How does an antibody grip a surface where greasy side chains lie among charged ones and exposed backbone? The site on this WYL domain-containing protein is built mostly of strands and loops, and a binder must cover its nonpolar parts while leaving the polar groups either a partner or access to water.

Target sequence: MLGLFKRSIESKQKIIIFYIDSDNKLTERYIRVIEIKENSILAYCFYRKQVRTFNMENILSAGKVRKKVVS

Starting antibody Fv: VH: QVQLQQSGPRLVRPSQTLSLTCAISGDSVSSSSVYWSWIRQSPSRGLEWLGRTYYHKSWRDDYAVSVKSRITVNPDTSRNQFTLQLNSVTPEDTALYYCARIDLYSGGYLDREYYWGQGTLVTVSS VL: QSALTQPASVSGSPGQSITISCTGTSSDVGFYDSFSWYQQHPDKAPKVLLYEVSNRASGVSSRFSGSKSGNTASLTISGLQAEDQADYHCSSASESDGEVFGGGTKLTVL

Here is the predicted structure of the unmutated complex.
């Protein structure tokens, strides 16, 4: 998971996470990681259109965004 | 390989609690990057997600707004199963109930596979 | 009622391509590329075909493809076959619920 965040920073790559928010809801988030901190990541959240802090302990899973098939 | 076997009553009276069980084989209810859901289907509402439970450092749950005040989804690690409890049922809760396993694979791409139980038709009637 | 709108039915002949639409009716669905498509034959549980708009689930034929424009997702079935006759459901995440489903589309293969 950490390697995925590092690659997101380096390539400015959009990734997807399943994140447990402050209301205890499991949410799907498209993000671009800006910085990795000790227990969190700073990332641009495409849904909220703003930079937010995501606690690593609340990330259930993460993955790359697949490229869409054209035609 | 992974199989979900549902059990529970097929007839429940109004105002009572609907209780259904989903037994898991080929996986653990506490598996990482997995969540366990209840979904129902009726002619009038179609498919309707009810809620889920999953293990991530602790047991977590998440419920649909429409049933949040009446629903509980409980894991049972000793029996390797999870349950649905829906309180204060009315005839509008008559539906085909499914349990499901959703695998959120981490590691390269975020894949999404549903494994479904066989369905349990529950009628709420006096 | 549903935050996702699908046509009630579509039909096509073998070998044709058909498209089923799924439109978010509120601002809290359709923002993400979180649309999924499910196939359901009579008396069976739904099976996922596509997730995240266009990703095919394991074992799903390349005849099934997906796209999204704005808040409308589309499922396209090319080379239509008799076994494609089924109900098709779309879903998406919303701000309040983990998954919201459309009303379903009955596909008839003529």
């Amino acid at each position: 998971m950490l390697g995925l965040f590092k690659r997101s920073i380096e390539s400015k790559q959009k990734i997807i996470i399943f994140y447990i928010d402050s209301d205890n809801k499991l949410t799907e988030r498209y993000i671009r990681v800006i910085e990795i901190k000790e227990n969190s990541i700073l990332a641009y959240c495409f849904y909220r259109k703003q930079v937010r802090t995501f606690n690593m302990e609340n990330i259930l899973s993460a993955g790359k965004v697949r490229k869409k098939v054209v035609s | 390989q992974v199989q979900l076997q549902q059990s529970g009553p097929r007839l429940v009276r109004p105002s009572q609690t609907l209780s259904l069980t989903c037994a898991i084989s080929g996986d653990s209810v506490s598996s990482s990057s997995v969540y366990w859901s209840w979904i129902r289907q009726s002619p009038s509402r179609g498919l309707e997600w009810l809620g889920r439970t999953y293990y991530h450092k602790s047991w977590r749950d998440d419920y649909a707004v429409s049933v949040k005040s009446r629903i509980t989804v409980n894991p049972d690690t000793s029996r390797n199963q999870f349950t649905l409890q829906l309180n204060s049922v009315t005839p509008e809760d008559t539906a085909l109930y499914y349990c499901a396993r959703i695998d959120l694979y981490s590691g390269g791409y975020l894949d999404r596979e549903y494994y479904w139980g066989q369905g349990t038709l529950v009628t709420v009637s006096s | 009622q549903s935050a996702l709108t699908q046509p009630a039915s579509v039909s096509g002949s073998p070998g044709q391509s058909i498209t089923i639409s799924c439109t978010g009716t509120s601002s809290d669905v359709g923002f993400y590329d979180s649309f999924s498509w499910y196939q359901q034959h009579p008396d069976k549980a739904p099976k996922v075909l596509l997730y995240e708009v266009s990703n095919r689930a394991s074992g799903v034929s390349s005849r099934f493809s997906g796209s999204k424009s704005g808040n409308t997702a589309s499922l396209t079935i090319s080379g239509l076959q008799a076994e494609d006759q089924a109900d098709y459901h779309c879903s998406s995440a919303s701000e309040s619920d983990g998954e919201v489903f459309g009303g379903g589309t009955k596909l008839t293969v003529l």

Every structure and outcome here is a computed prediction, and none is a laboratory measurement. Numbering is sequential along each chain. Binder residues are marked heavy or light, and all others belong to the target. Each trial is made from, and compared with, the best design so far.

Is the variant with heavy Y54F and light F31Y a weaker or stronger partner for the target?

Result: Neither, by prediction, so the starting design stays. Without its hydroxyl, heavy F54 still rests on target I20 and L26 but loses L60. Light Y31 gives up the contact with target Y47 and only grazes K49.

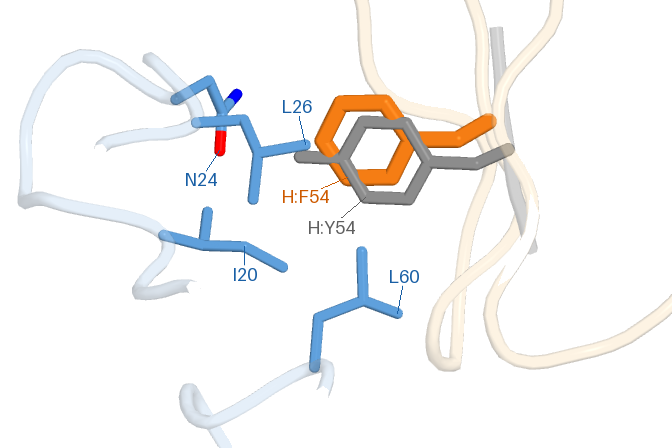
Heavy Y54F beside target I20, N24, L26 and L60, with the old side chain gray, the new one orange and target residues blue. Only one of the repeated predictions is pictured each time, with dashes for its possible hydrogen bonds; only those that persist from model to model count as bonds in the text.

How would heavy S106M and G108I change the interaction?

Result: They are predicted to weaken it and are dropped. Heavy M106 loses the serine's faint touch on target A62. Heavy I108 keeps the glycine's backbone hydrogen bond to target K64 and adds packing there, so the contacts leave the decline largely unexplained.

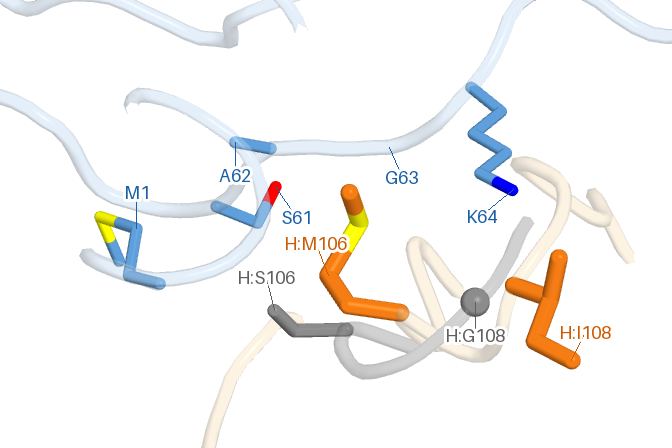
Heavy G108I and S106M near target S61, A62, G63 and K64.

What do heavy H56R and light S34D do to affinity?

Result: They lower predicted affinity sharply. Heavy H56 lies against target I20 and L60 and hydrogen-bonds to the E57 backbone, while light S34 skims E28 and Y30. The variant cannot be placed reliably. Arginine may fit the histidine's niche poorly, or aspartate may repel target E28.

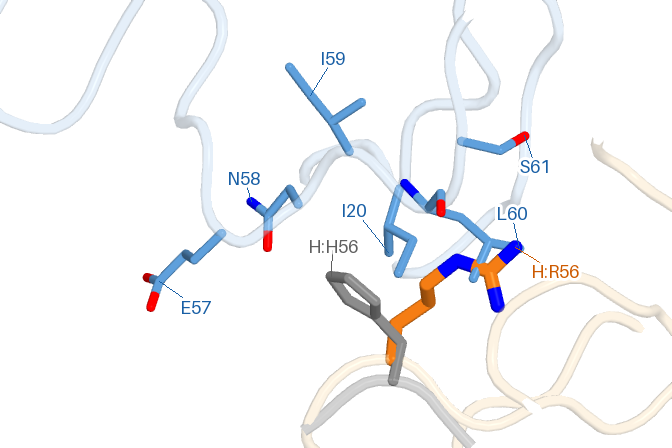
Heavy H56R, overlaid on the earlier design's pose, near target I20, E57 and L60.

Do heavy L104Y and light D28N make a weaker or stronger partner?

Result: A far weaker one is predicted, with no dependable binding arrangement. Heavy L104 sits on target F18 and L60, whereas light D28 only brushes Y47. A bulkier, more polar tyrosine may crowd that nonpolar patch, though neither edit is tested alone.

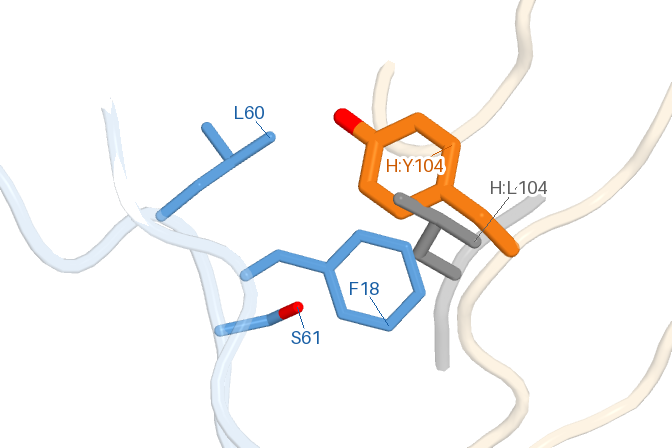
Heavy L104Y with target F18, L60 and S61.

How would heavy H56I and S106M change the interaction?

Result: They are expected to weaken it greatly, and the binder's position becomes uncertain. Isoleucine is greasy enough for target I20 and L60, but its side chain cannot hydrogen-bond to the E57 backbone. That may matter, although the methionine, replacing a serine near target A62, could share the blame.

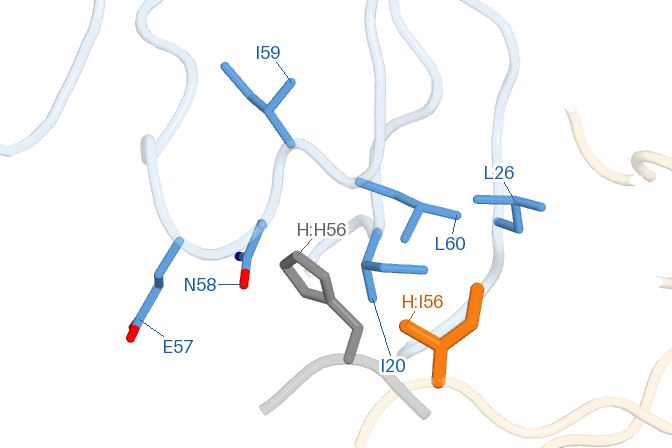
Heavy H56I near target I20, L26, E57 and L60.

What does heavy R60L do to affinity?

Result: It lowers computed affinity. The arginine leans on target I20, and with leucine the complex has no trustworthy geometry. Arginine's reach or polar tip probably supplies something that a shorter, purely nonpolar side chain cannot.

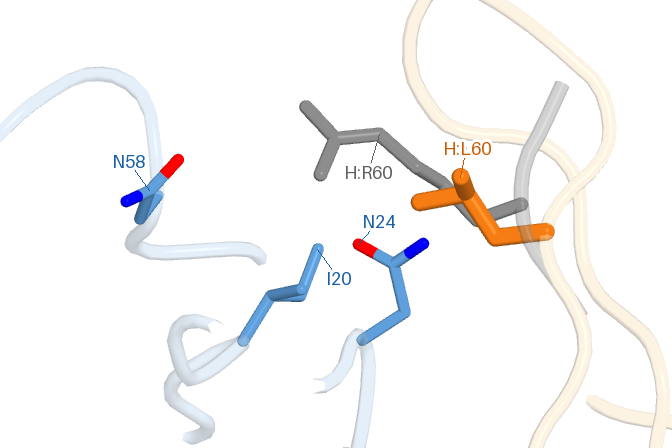
Heavy R60L with target I20, N24 and N58.

Is the variant with heavy S33Y and R52W a weaker or stronger partner?

Result: Much weaker, as modelled, and its placement is unresolved. Heavy R52 both presses on target L26 and hydrogen-bonds to its backbone, a double role that tryptophan may be unable to fill. Heavy S33 hardly reaches target S61, but a large ring there could also interfere.

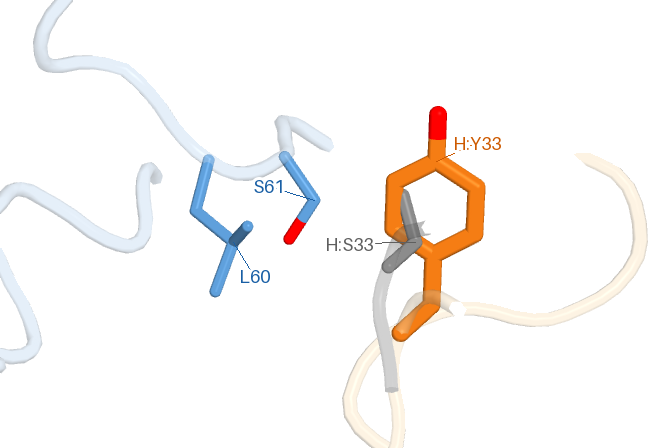
Heavy S33Y beside target L60 and S61.

How would heavy Y105F change the interaction?

Result: It is predicted to strengthen it, and the edit is carried forward. The tyrosine in this CDR-H3 position has no lasting contact, whereas phenylalanine settles against target I16, F18, S61, A62 and G63. Removing the hydroxyl probably lets the ring enter a largely nonpolar patch without burying an unpaired polar group. Elsewhere, heavy L110 gains a backbone hydrogen bond with target K64, and light D33 stops packing against Y30.

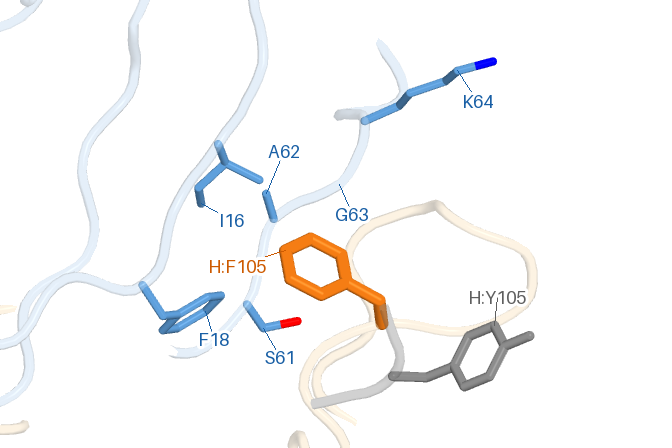
Heavy Y105F with target I16, F18 and S61 through K64.

What do heavy S33D and light F31Y do to affinity?

Result: They raise predicted affinity, and both are kept. Light Y31 now rests on target Y47, which the phenylalanine only grazes in this background. Heavy D33, like the serine, stays at the fringe of target S61. Light Y51 gains contact with target R66, while heavy L110 loses its bond to K64. Light F31Y brings no net gain in the first trial, so context may matter, and neither edit can claim the credit.

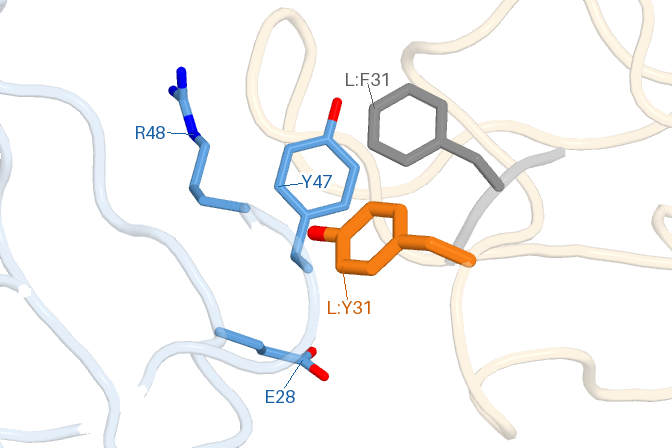
Light F31Y near target E28, Y47 and R48.

Do heavy G108V and light S27M make a weaker or stronger partner?

Result: A much weaker one, by prediction. Heavy V108 retains the backbone bond and adds packing with target K64, light M27 remains marginal at Y47, and light Y51 loses R66. These small shifts hardly explain the drop. Both variants that replace heavy G108 fare worse, hinting that the loop needs glycine's backbone freedom.

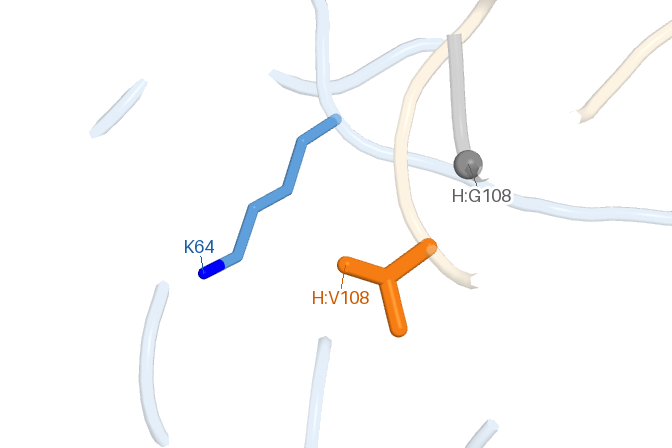
Heavy G108V beside target K64.

How would heavy Y35L and light Y51S change the interaction?

Result: They are expected to strengthen it, and both join the best design so far. Heavy L35 covers target L26, as the tyrosine does. Light S51, in the framework, gives up a hydrogen bond and packing with target R66, while heavy R60 gains a hydrogen bond to N24. Smaller side chains may let the binder seat better, but the contacts do not show which edit helps.

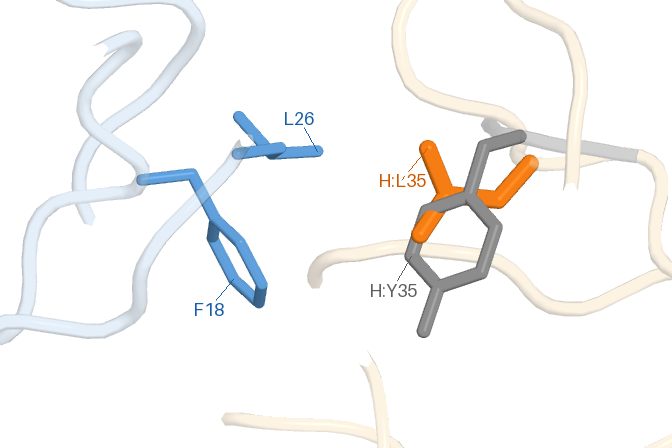
Heavy Y35L with target F18 and L26.

What do heavy Y54Q and Y109D do to affinity?

Result: They cut computed affinity steeply, leaving no credible docked arrangement. Heavy Y54 covers target I20, L26 and L60, and heavy Y109 lies along K64, V65 and R66. Removing both rings probably costs too much packing, even though aspartate's charge complements the nearby lysine and arginine.

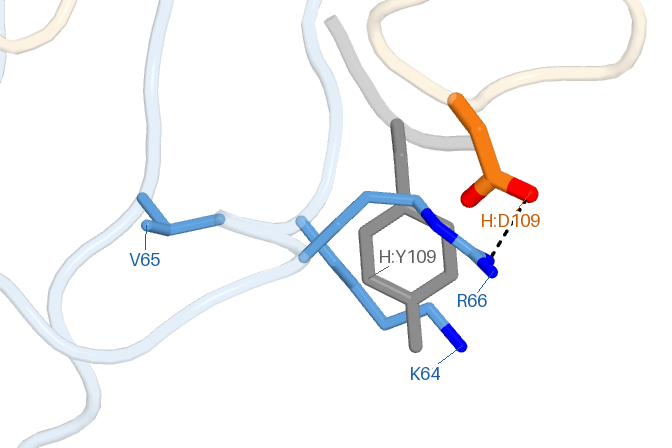
Heavy Y109D alongside target K64, V65 and R66.

Is the variant with heavy D33R and Y54F a weaker or stronger partner?

Result: Weaker, in the prediction. Heavy R33 makes fuller contact with target S61, and heavy F54 keeps I20, L26 and L60. Among other shifts, heavy D62 gains a salt bridge with target K25, but heavy L104 leaves L60, heavy Y63 loses its backbone bond to K25, and light E52 nears the like-charged E28. Those costs may outweigh the gains.

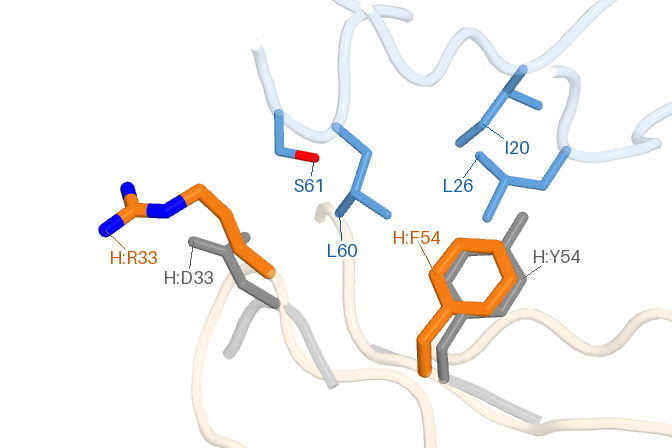
Heavy Y54F and D33R with target I20, L26, L60 and S61.

How would heavy Y54W and F105Y change the interaction?

Result: They are predicted to weaken it severely. Heavy W54 meets the same target residues as the tyrosine, but heavy Y105 withdraws from the I16 and F18 patch and merely brushes A62. This fits a penalty for the hydroxyl. Tryptophan's bulk may contribute too, and hydrogen bonds to target L26 and Y30 are lost from heavy D62 and light E52.

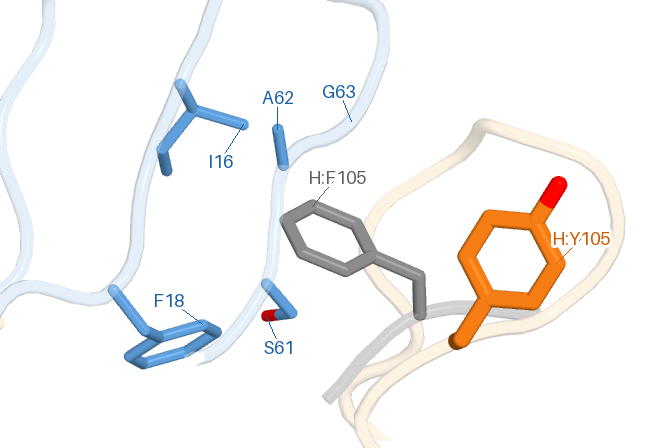
Heavy F105Y near target I16, F18, S61, A62 and G63.

What does heavy Y55P do to affinity?

Result: It leaves predicted affinity about the same and is not kept. Either residue only skims target L60, which may explain the tolerance. New salt bridges from heavy K57 and D62 to target E57 and K25 bring no clear benefit.

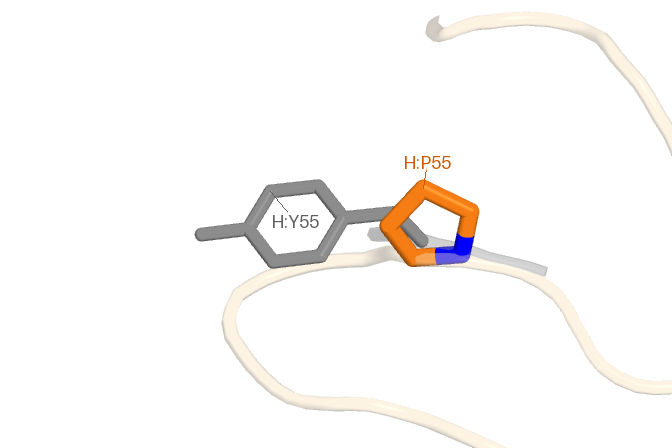
Heavy Y55P, with no target residue near enough to be drawn.

Do heavy F105Y and Y109F make a weaker or stronger partner?

Result: A weaker one, as computed. Heavy F109 preserves the contacts with target K64, V65 and R66, while heavy Y105 again loses I16 and F18. That loss is the likelier cause, and a salt bridge gained between heavy D111 and target R66 does not appear to offset it.

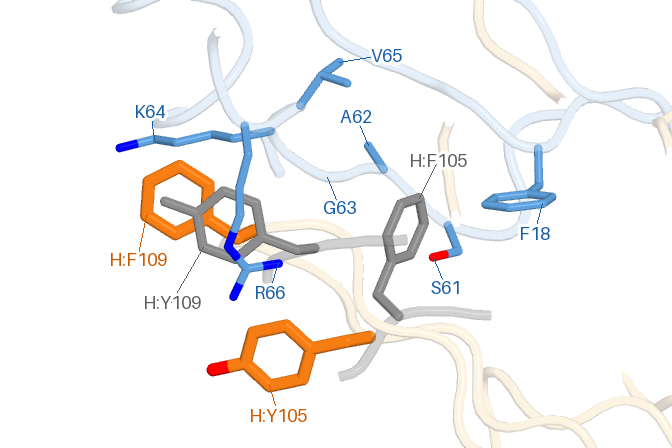
Heavy F105Y and Y109F with target F18 and S61 through R66.

Which design is best overall?

It carries heavy S33D, Y35L and Y105F with light F31Y and Y51S, and is predicted to bind far better than the start, with a confidently modelled interface.

Final sequence: VH: QVQLQQSGPRLVRPSQTLSLTCAISGDSVSSSDVLWSWIRQSPSRGLEWLGRTYYHKSWRDDYAVSVKSRITVNPDTSRNQFTLQLNSVTPEDTALYYCARIDLFSGGYLDREYYWGQGTLVTVSS VL: QSALTQPASVSGSPGQSITISCTGTSSDVGYYDSFSWYQQHPDKAPKVLLSEVSNRASGVSSRFSGSKSGNTASLTISGLQAEDQADYHCSSASESDGEVFGGGTKLTVL

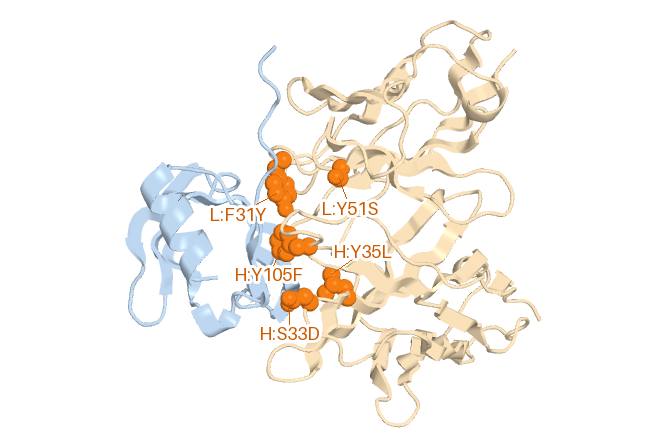
The final complex, with the target pale blue, the binder pale orange and side chains that differ from the start as orange spheres.

What does this target want from a binder?

The predictions favor nonpolar cover for its strands. The clearest case is phenylalanine at heavy 105 over target I16 and F18, accompanied by leucines at heavy 104 and 110. Heavy L35 and Y54 cover target L26, a ring at heavy 109 lies along K64 to R66, and light Y31 meets Y47. Around this core, the favored design keeps heavy R52, H56 and R60 as hydrogen-bonding partners, with salt bridges from heavy R112 to target E28 and from light E95 to R29 and R48.

The predictions disfavor a hydroxyl on the heavy 105 ring and leucine at heavy 60. Paired edits also suggest, less firmly, keeping glycine at heavy 108, avoiding extra bulk at heavy 54 and 104, and leaving heavy R52 and H56 alone. An added contact or salt bridge is not, by itself, a sign of better predicted binding.